A tryptophan flanked by histidines stands out in a loop near the start of the target, a CHY-type domain-containing protein. The sequence shown may be just one domain of that protein.

Target sequence: MNEIYGETVDNESRCVHWHSPLDVIALKFRCCQRFYACYSCHELTGHTPQRYRLPSQEKVVMCGVCRTPMTFDQYAQLSCPNCSALFNPGCKIHYDMYFQMPN

Starting nanobody, numbered sequentially along the chain: QVQLQESGGGLVQAGGSLRLSCAASEHLSNEYFVGWFRQAPGKEREFVAAIWTIINYTYYADSVKGRFTISRDNAKRTQYLQMSSLKPEDTAVYYCAAAAPVSEDDKNQVELYWGQGTQVTVSS

Predicted structure:
Amino acid sequence: MNEIYGETVDNESRCVHWHSPLDVIALKFRCCQRFYACYSCHELTGHTPQRYRLPSQEKVVMCGVCRTPMTFDQYAQLSCPNCSALFNPGCKIHYDMYFQMPN
Amino acid sequence: QVQLQESGGGLVQAGGSLRLSCAASEHLSNEYFVGWFRQAPGKEREFVAAIWTIINYTYYADSVKGRFTISRDNAKRTQYLQMSSLKPEDTAVYYCAAAAPVSEDDKNQVELYWGQGTQVTVSS
Repeated sequence: MNEIYGETVDNESRCVHWHSPLDVIALKFRCCQRFYACYSCHELTGHTPQRYRLPSQEKVVMCGVCRTPMTFDQYAQLSCPNCSALFNPGCKIHYDMYFQMPN
Repeated sequence: QVQLQESGGGLVQAGGSLRLSCAASEHLSNEYFVGWFRQAPGKEREFVAAIWTIINYTYYADSVKGRFTISRDNAKRTQYLQMSSLKPEDTAVYYCAAAAPVSEDDKNQVELYWGQGTQVTVSS
């Protein structure tokens, strides 16, 4: 049901840009309401992404292992609240471009 | 090879305070994340606090919010967890963690480094 878009290399959201064992998250993009494997995968669409504010109740991260959406605050704990899969906190999100900074 | 080492653990009475420190054996370039986790016997490891350094965003687990403070001294490459108003429920092994690129040549490959753990025991 929950699809992951982008240049994926497996069914757990690893992509041509980010494919280490813990690179299993996907990101929601506000412009199209779709989950992409990483920020760079969405850039290939040519869409202009709109940033999310923090804190947010919107579920902008999805676990690629069990396809469960979560808030950034849930993701920030580095494991899936549903299946306990571990997450890599790396630059897959491109945080400074994906989030609108306070102030 | 980077190693994280915690210090400052020990036995403390309920209501007391303790300051944990975490240092890296080598400089970690371009850290994305520094944080603390804990694990009580028979329980899964749980998140305590973190600084997401690129966006300067600090986040605490609800169970410690208002009582614990994470900080970092960039000059000493040391992160701290100041624990106050300690409860017996805070008894656990505390682990520090840091995430950084594995090399300057492959910034898309990030490694999550863990410390060995330090015991904190809060007596009633």

Every structure and outcome here is a computational prediction, and none is a laboratory measurement. Each trial mutates the nanobody and compares the result with the parent sequence, the best design up to that point. The starting nanobody has no reliably modelled position on the target, so its contacts cannot be assigned.

## Trial 1

Tyrosine 59 to aspartate in CDR2 is paired with asparagine 108 to glutamine in CDR3. Following these mutations, the target is predicted to be bound less well than by the parent sequence. The variant also lacks a reliable placement, so contacts offer no explanation.

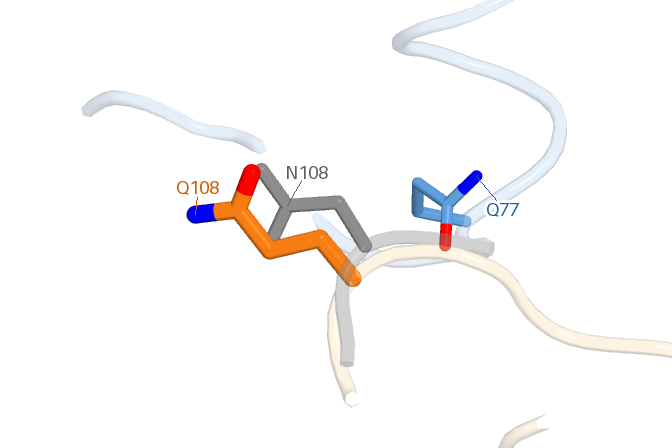
Asparagine 108 to glutamine near target Gln77, with the old binder overlaid on the new pose, the old side chain gray, the new one orange and target residues blue. In every panel, a dashed line is a polar contact in that particular model; the description keeps to bonds found in a majority of the models.

## Trial 2

Asparagine 108 to leucine and leucine 112 to phenylalanine make CDR3 more hydrophobic. The variant's predicted affinity is lower than that of the parent sequence. The added nonpolar surface yields no dependable binding arrangement.

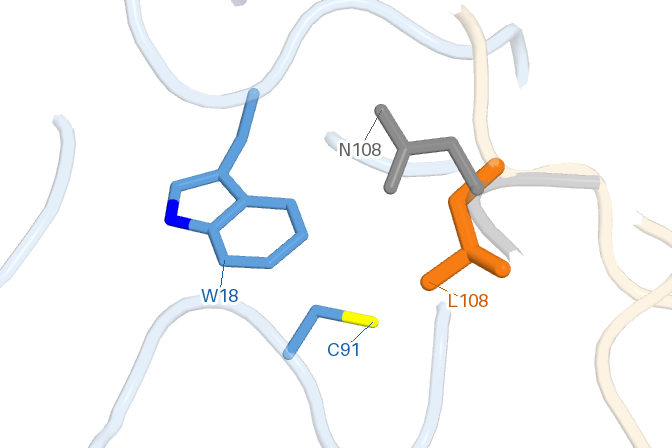
Asparagine 108 to leucine near target Trp18 and Cys91, with the old binder overlaid on the new pose.

## Trial 3

Tryptophan 52 to methionine and tyrosine 57 to arginine replace CDR2 rings with flexible chains. For this pair, the computed binding verdict is unfavorable. The placement stays uncertain, and the effects of the mutations cannot be separated.

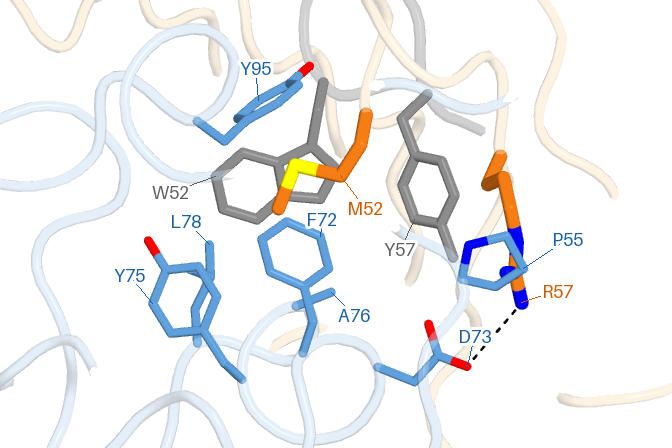
Tryptophan 52 to methionine and tyrosine 57 to arginine, with target residues including Phe72, Asp73 and Tyr95.

## Trial 4

Isoleucine 55 to valine shortens a CDR2 side chain, and asparagine 108 to leucine accompanies it. With both in place, the target is expected to be held more weakly than by the parent sequence. No trustworthy contacts emerge to show why.

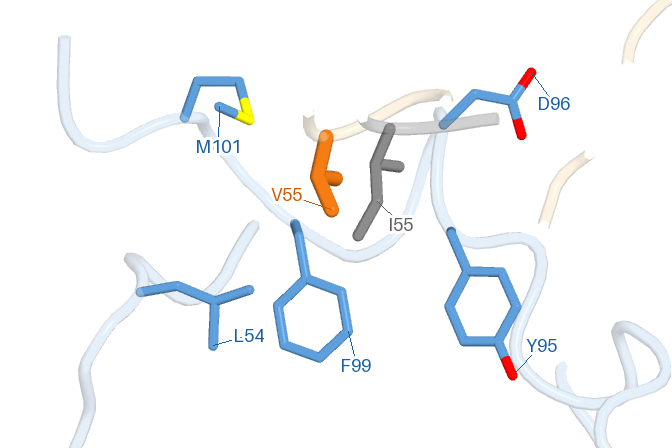
Isoleucine 55 to valine, with target residues including Tyr95, Phe99 and Met101.

## Trial 5

Phenylalanine 33 to glutamate exchanges a CDR1 ring for a negative charge. Modelled affinity falls below that of the parent sequence. Losing nonpolar surface may matter, but the interface remains too uncertain to tell.

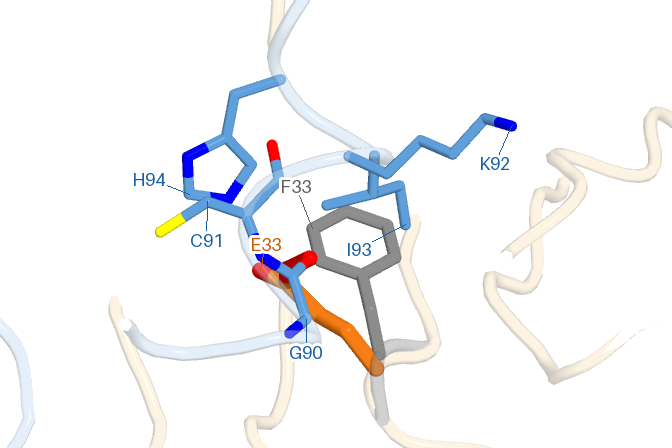
Phenylalanine 33 to glutamate near the target stretch from Gly90 to His94, with the old binder overlaid on the new pose.

## Trial 6

Tyrosine 59 to arginine puts a positive charge in CDR2. The prediction for binding is unfavorable. As with the earlier aspartate at this position, the nanobody finds no well-defined place on the target.

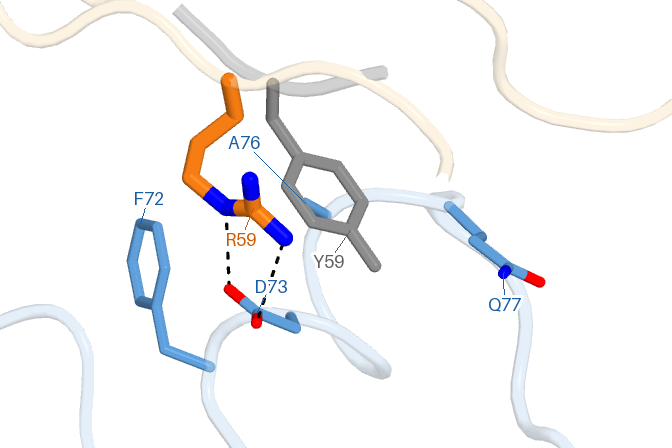
Tyrosine 59 to arginine, with target Phe72, Asp73, Ala76 and Gln77.

## Trial 7

Tyrosine 57 to aspartate and tyrosine 59 to leucine remove neighboring CDR2 rings. After these mutations, the target is predicted to be bound more weakly than by the parent sequence. The complex is still unresolved, and the starting sequence remains the parent.

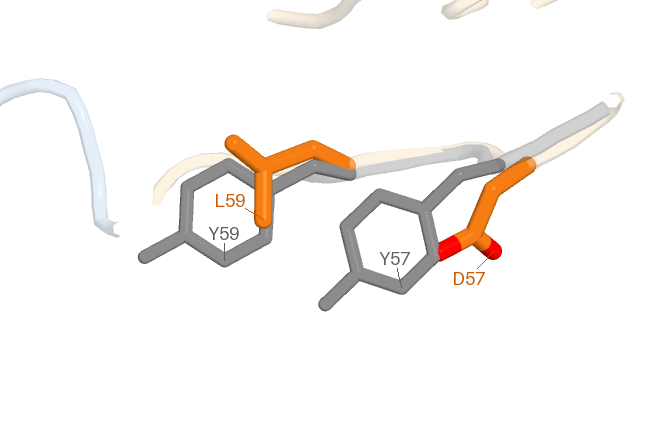
Tyrosine 57 to aspartate and tyrosine 59 to leucine, with the old binder overlaid on the new pose and no target residue close enough to draw.

## Trial 8

Tryptophan 52 to phenylalanine makes a CDR2 aromatic side chain smaller. The variant's predicted affinity is far higher than that of the parent sequence, and the mutation is carried forward.

A defined interface now appears, with binder Phe52 resting against Phe72, Tyr75, Ala76 and Tyr95 of the target's helices. A compact, nonpolar ring probably suits this largely aromatic surface better than the bulkier indole of tryptophan. The methionine tried earlier lacks a ring, although it came with another mutation.

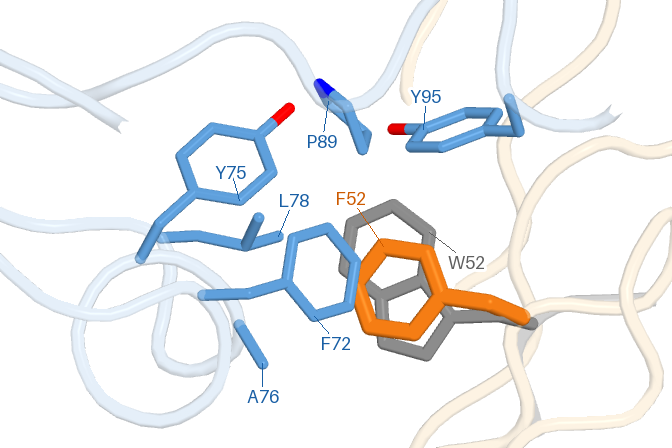
Tryptophan 52 to phenylalanine, with target residues including Phe72, Tyr75, Ala76 and Tyr95.

## Trial 9

Isoleucine 54 to phenylalanine is combined with tyrosine 59 to tryptophan. In the parent sequence, Ile54 touches target Asp96, and Tyr59 lies against target Asp73, Ala76 and Gln77. The computed verdict on binding is unfavorable.

Phe54 meets target Cys91 instead, while Trp59 hydrogen-bonds to the backbone of target Asp73 and keeps Ala76 but loses Gln77. Binder Ile55 also leaves target Phe99. The larger rings may disturb the fit of CDR2.

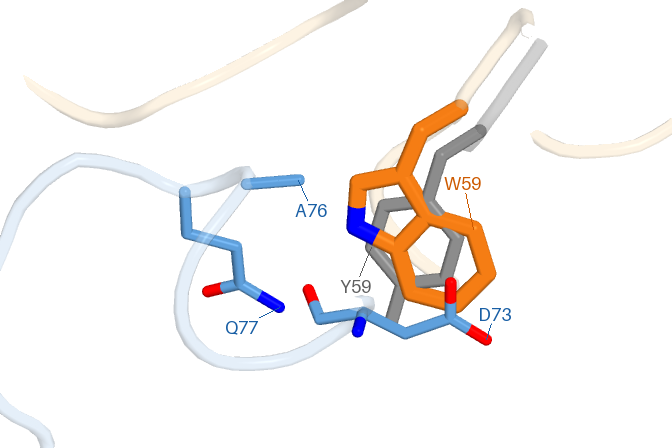
Tyrosine 59 to tryptophan, with target Asp73, Ala76 and Gln77.

## Trial 10

Tyrosine 32 to phenylalanine comes with phenylalanine 52 to tyrosine. Tyr32 touches target Gly90 and Cys91, and Phe52 occupies the aromatic surface. Following this exchange, the target is predicted to be bound far less well than by the parent sequence.

The reliable placement disappears. A hydroxyl at position 52 may be hard to accommodate in nonpolar surroundings, but the hydroxyl lost at position 32 could also contribute.

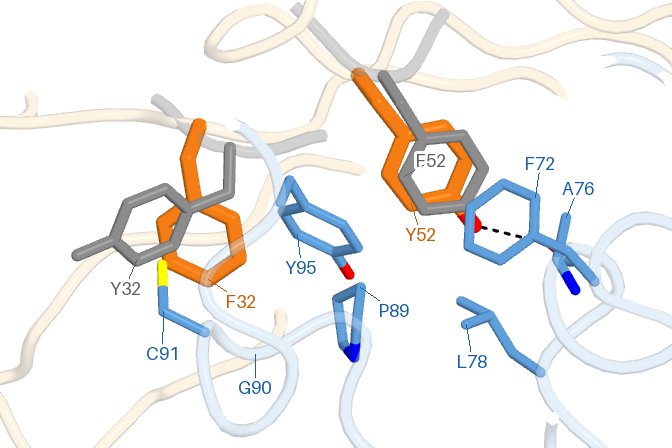
Phenylalanine 52 to tyrosine and tyrosine 32 to phenylalanine, with target residues including Phe72, Gly90, Cys91 and Tyr95.

## Trial 11

Valine 110 to aspartate alters a CDR3 residue that touches target Trp18 and Gly90. The variant's modelled affinity is lower than that of the parent sequence.

Asp110 keeps Trp18, loses Gly90 and forms a hydrogen bond to the backbone of target Cys91. Binder Tyr32 also reaches target Pro89. In this background, the new bond may not repay the cost of drawing a charged group out of water.

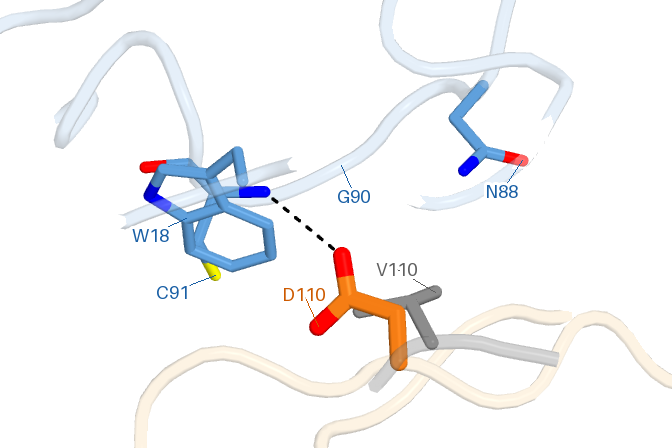
Valine 110 to aspartate, with target Trp18, Asn88, Gly90 and Cys91.

## Trial 12

Isoleucine 55 to valine is paired with tyrosine 57 to tryptophan. Ile55 contacts target Tyr95, Phe99 and Met101, while Tyr57 lies on target Leu54 and Phe72 and hydrogen-bonds to Asp73. The predicted effect on binding is unfavorable.

Val55 no longer reaches Phe99. Trp57 adds target Phe99 and Pro102 but gives up the bond to Asp73. Binder Ile54 loses target Asp96, and binder Tyr59 trades target Gln77 for Phe72. The extra ring surface apparently does not offset these losses, though neither mutation is isolated.

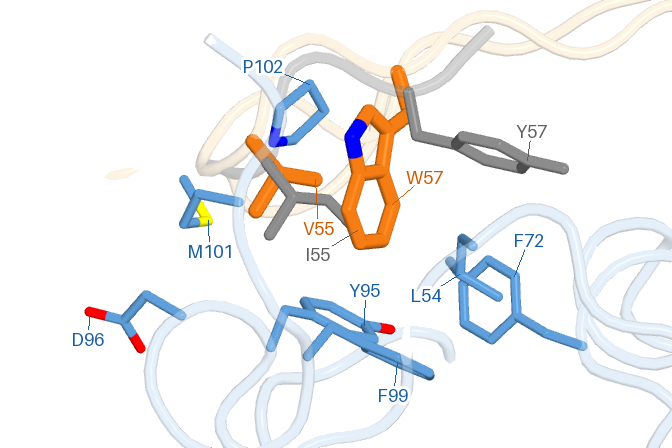
Tyrosine 57 to tryptophan and isoleucine 55 to valine, with target residues including Leu54, Phe72, Phe99 and Met101.

## Trial 13

Isoleucine 54 to proline replaces the residue that touches target Asp96. With this mutation, the target is expected to be held less tightly than by the parent sequence. Pro54 contacts target Tyr95 instead. Its shorter reach or its constraint on the CDR2 backbone may be responsible.

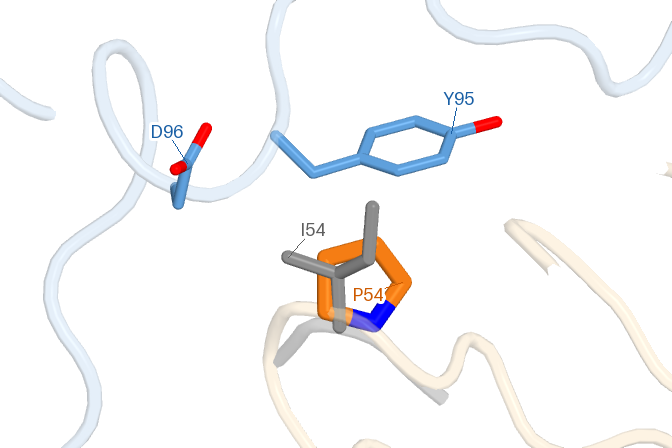
Isoleucine 54 to proline, with target Tyr95 and Asp96.

## Trial 14

Phenylalanine 33 to tyrosine is combined with valine 110 to aspartate. Phe33 rests on target Leu78 and Pro89, and Val110 on target Trp18 and Gly90. Predicted affinity is higher than that of the parent sequence, and both mutations are kept.

Tyr33 retains the ring contacts and adds a hydrogen bond to the backbone of target Ala76. Asp110 bonds to the backbone of target Cys91, this time keeping Gly90 as well as Trp18, and binder Tyr57 gains target Pro55. Because Asp110 alone fared worse, Tyr33 probably supplies the improvement, either directly or by helping the aspartate fit.

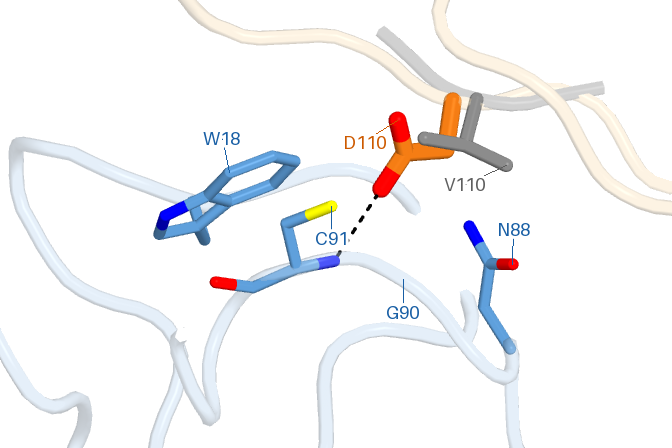
Valine 110 to aspartate, with target Trp18, Asn88, Gly90 and Cys91.

## Trial 15

Tyrosine 32 to valine accompanies lysine 107 to proline. Tyr32 now touches target Pro89, Gly90 and Cys91, whereas Lys107 in CDR3 has no persistent partner on the target. The computed binding verdict is favorable, and this variant becomes the parent sequence.

Val32 keeps only Cys91, and Pro107 likewise makes no lasting contact. The backbone of binder Asp110 gains a hydrogen bond to target Asn88, binder Ile55 reaches target Asp96, and binder Ile54 loses a contact with target Tyr95. Valine may leave room for the loops to settle, or proline may stiffen CDR3; the trial cannot distinguish these explanations.

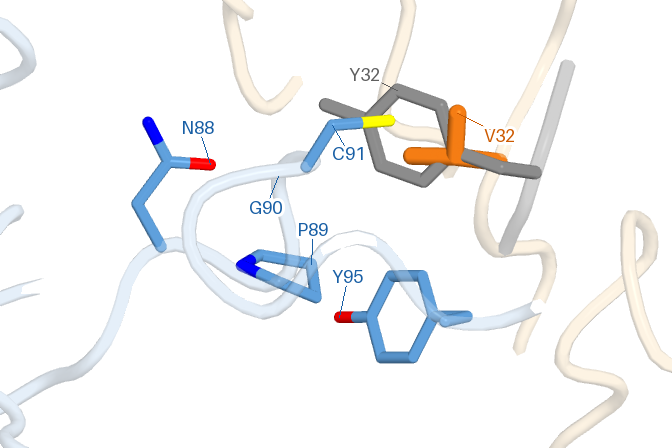
Tyrosine 32 to valine, with target residues including Pro89, Gly90 and Cys91.

## Trial 16

Phenylalanine 52 to tryptophan and aspartate 110 to valine restore starting residues. Phe52 sits on the aromatic surface, while Asp110 touches target Trp18 and Gly90 and bonds to Asn88 and Cys91. After these reversions, the target is predicted to be bound far more weakly than by the parent sequence.

Trp52 keeps the same neighbors and adds target Pro89, while Val110 loses only the Cys91 bond. The contacts alone hardly explain so large a drop. Crowding by tryptophan would agree with trial 8, but the lost bond may also count.

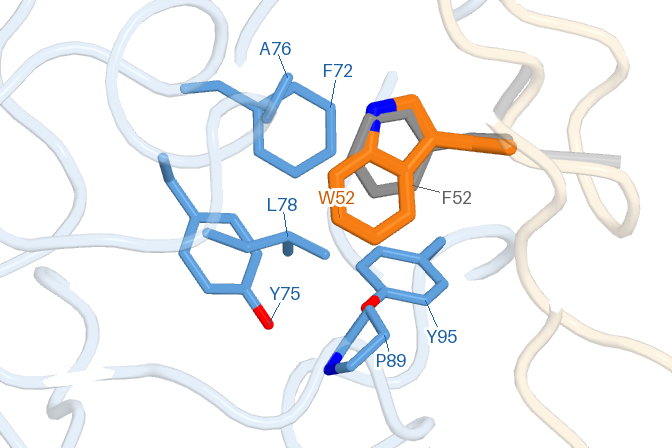
Phenylalanine 52 to tryptophan, with target residues including Phe72, Tyr75, Pro89 and Tyr95.

## Trial 17

Tyrosine 57 to asparagine removes a ring that covers target Leu54, Pro55 and Phe72 and a hydroxyl that can bond to target Asp73. The variant's expected affinity is far below that of the parent sequence.

Asn57 only grazes target Leu54 and Met101, and binder Ile55 and Tyr59 pick up target Phe72 without making good the loss. Asparagine seems too short to supply either the nonpolar cover or the hydrogen bond.

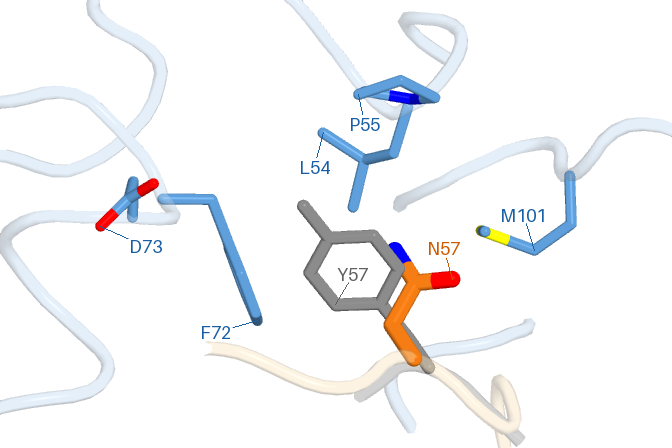
Tyrosine 57 to asparagine, with target Leu54, Pro55, Phe72, Asp73 and Met101.

## Trial 18

Valine 32 to methionine is paired with aspartate 110 to arginine. Val32 touches target Cys91, and Asp110 engages target Trp18, Asn88, Gly90 and Cys91. The predicted binding verdict is strongly unfavorable.

Neither new residue holds a stable contact, and the nanobody shifts on the target. Longer side chains may not fit beside this target loop, and arginine cannot accept a hydrogen bond as aspartate does. Either mutation could drive the loss.

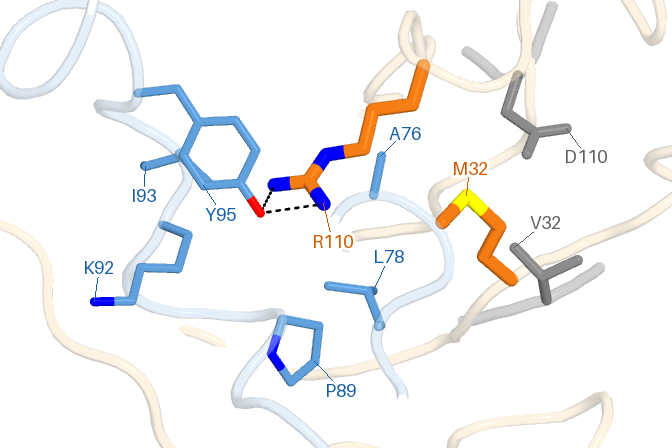
Aspartate 110 to arginine and valine 32 to methionine, with the old binder overlaid on the new pose and target residues including Pro89, Lys92 and Tyr95.

## The overall design

The best design comes from trial 15 and carries Val32, Tyr33, Phe52, Pro107 and Asp110. It has a confidently modelled interface and is predicted to bind far better than the starting nanobody.

Final sequence: QVQLQESGGGLVQAGGSLRLSCAASEHLSNEVYVGWFRQAPGKEREFVAAIFTIINYTYYADSVKGRFTISRDNAKRTQYLQMSSLKPEDTAVYYCAAAAPVSEDDPNQDELYWGQGTQVTVSS

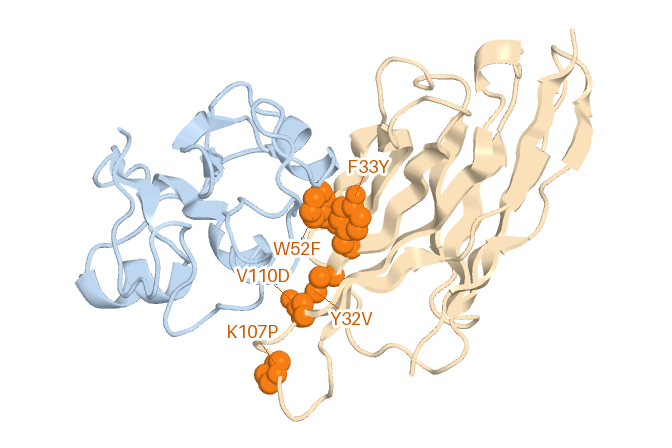
The final complex, with the target pale blue, the binder pale orange and the side chains that differ from the start as orange spheres.

The predictions favor an interface built around CDR2, with a compact, nonpolar ring at binder position 52 against target Phe72, Tyr75, Ala76 and Tyr95. Tyrosine suits position 57, where it combines nonpolar contact with a bond to target Asp73. Binder Ile54 and Ile55 cover the region around target Asp96, and binder Tyr59 meets target Asp73 and Gln77.

At position 33, the predictions favor a tyrosine that lies on target Leu78 and Pro89 and bonds to the Ala76 backbone. Aspartate at 110 is favored only alongside that tyrosine, and Val32 and Pro107 are supported only as a pair. Binder Phe37, Phe47, Ala99 and Leu112 add contacts across target Ala76 to Leu78 and Pro89, while binder Asn108 touches target Trp18 and binder Gln109 bonds to target Ser20.

The clearest things to avoid are tryptophan at 52, asparagine at 57 and proline at 54. Paired mutations also caution against tyrosine at 52, larger rings elsewhere in CDR2, and long side chains at 32 and 110.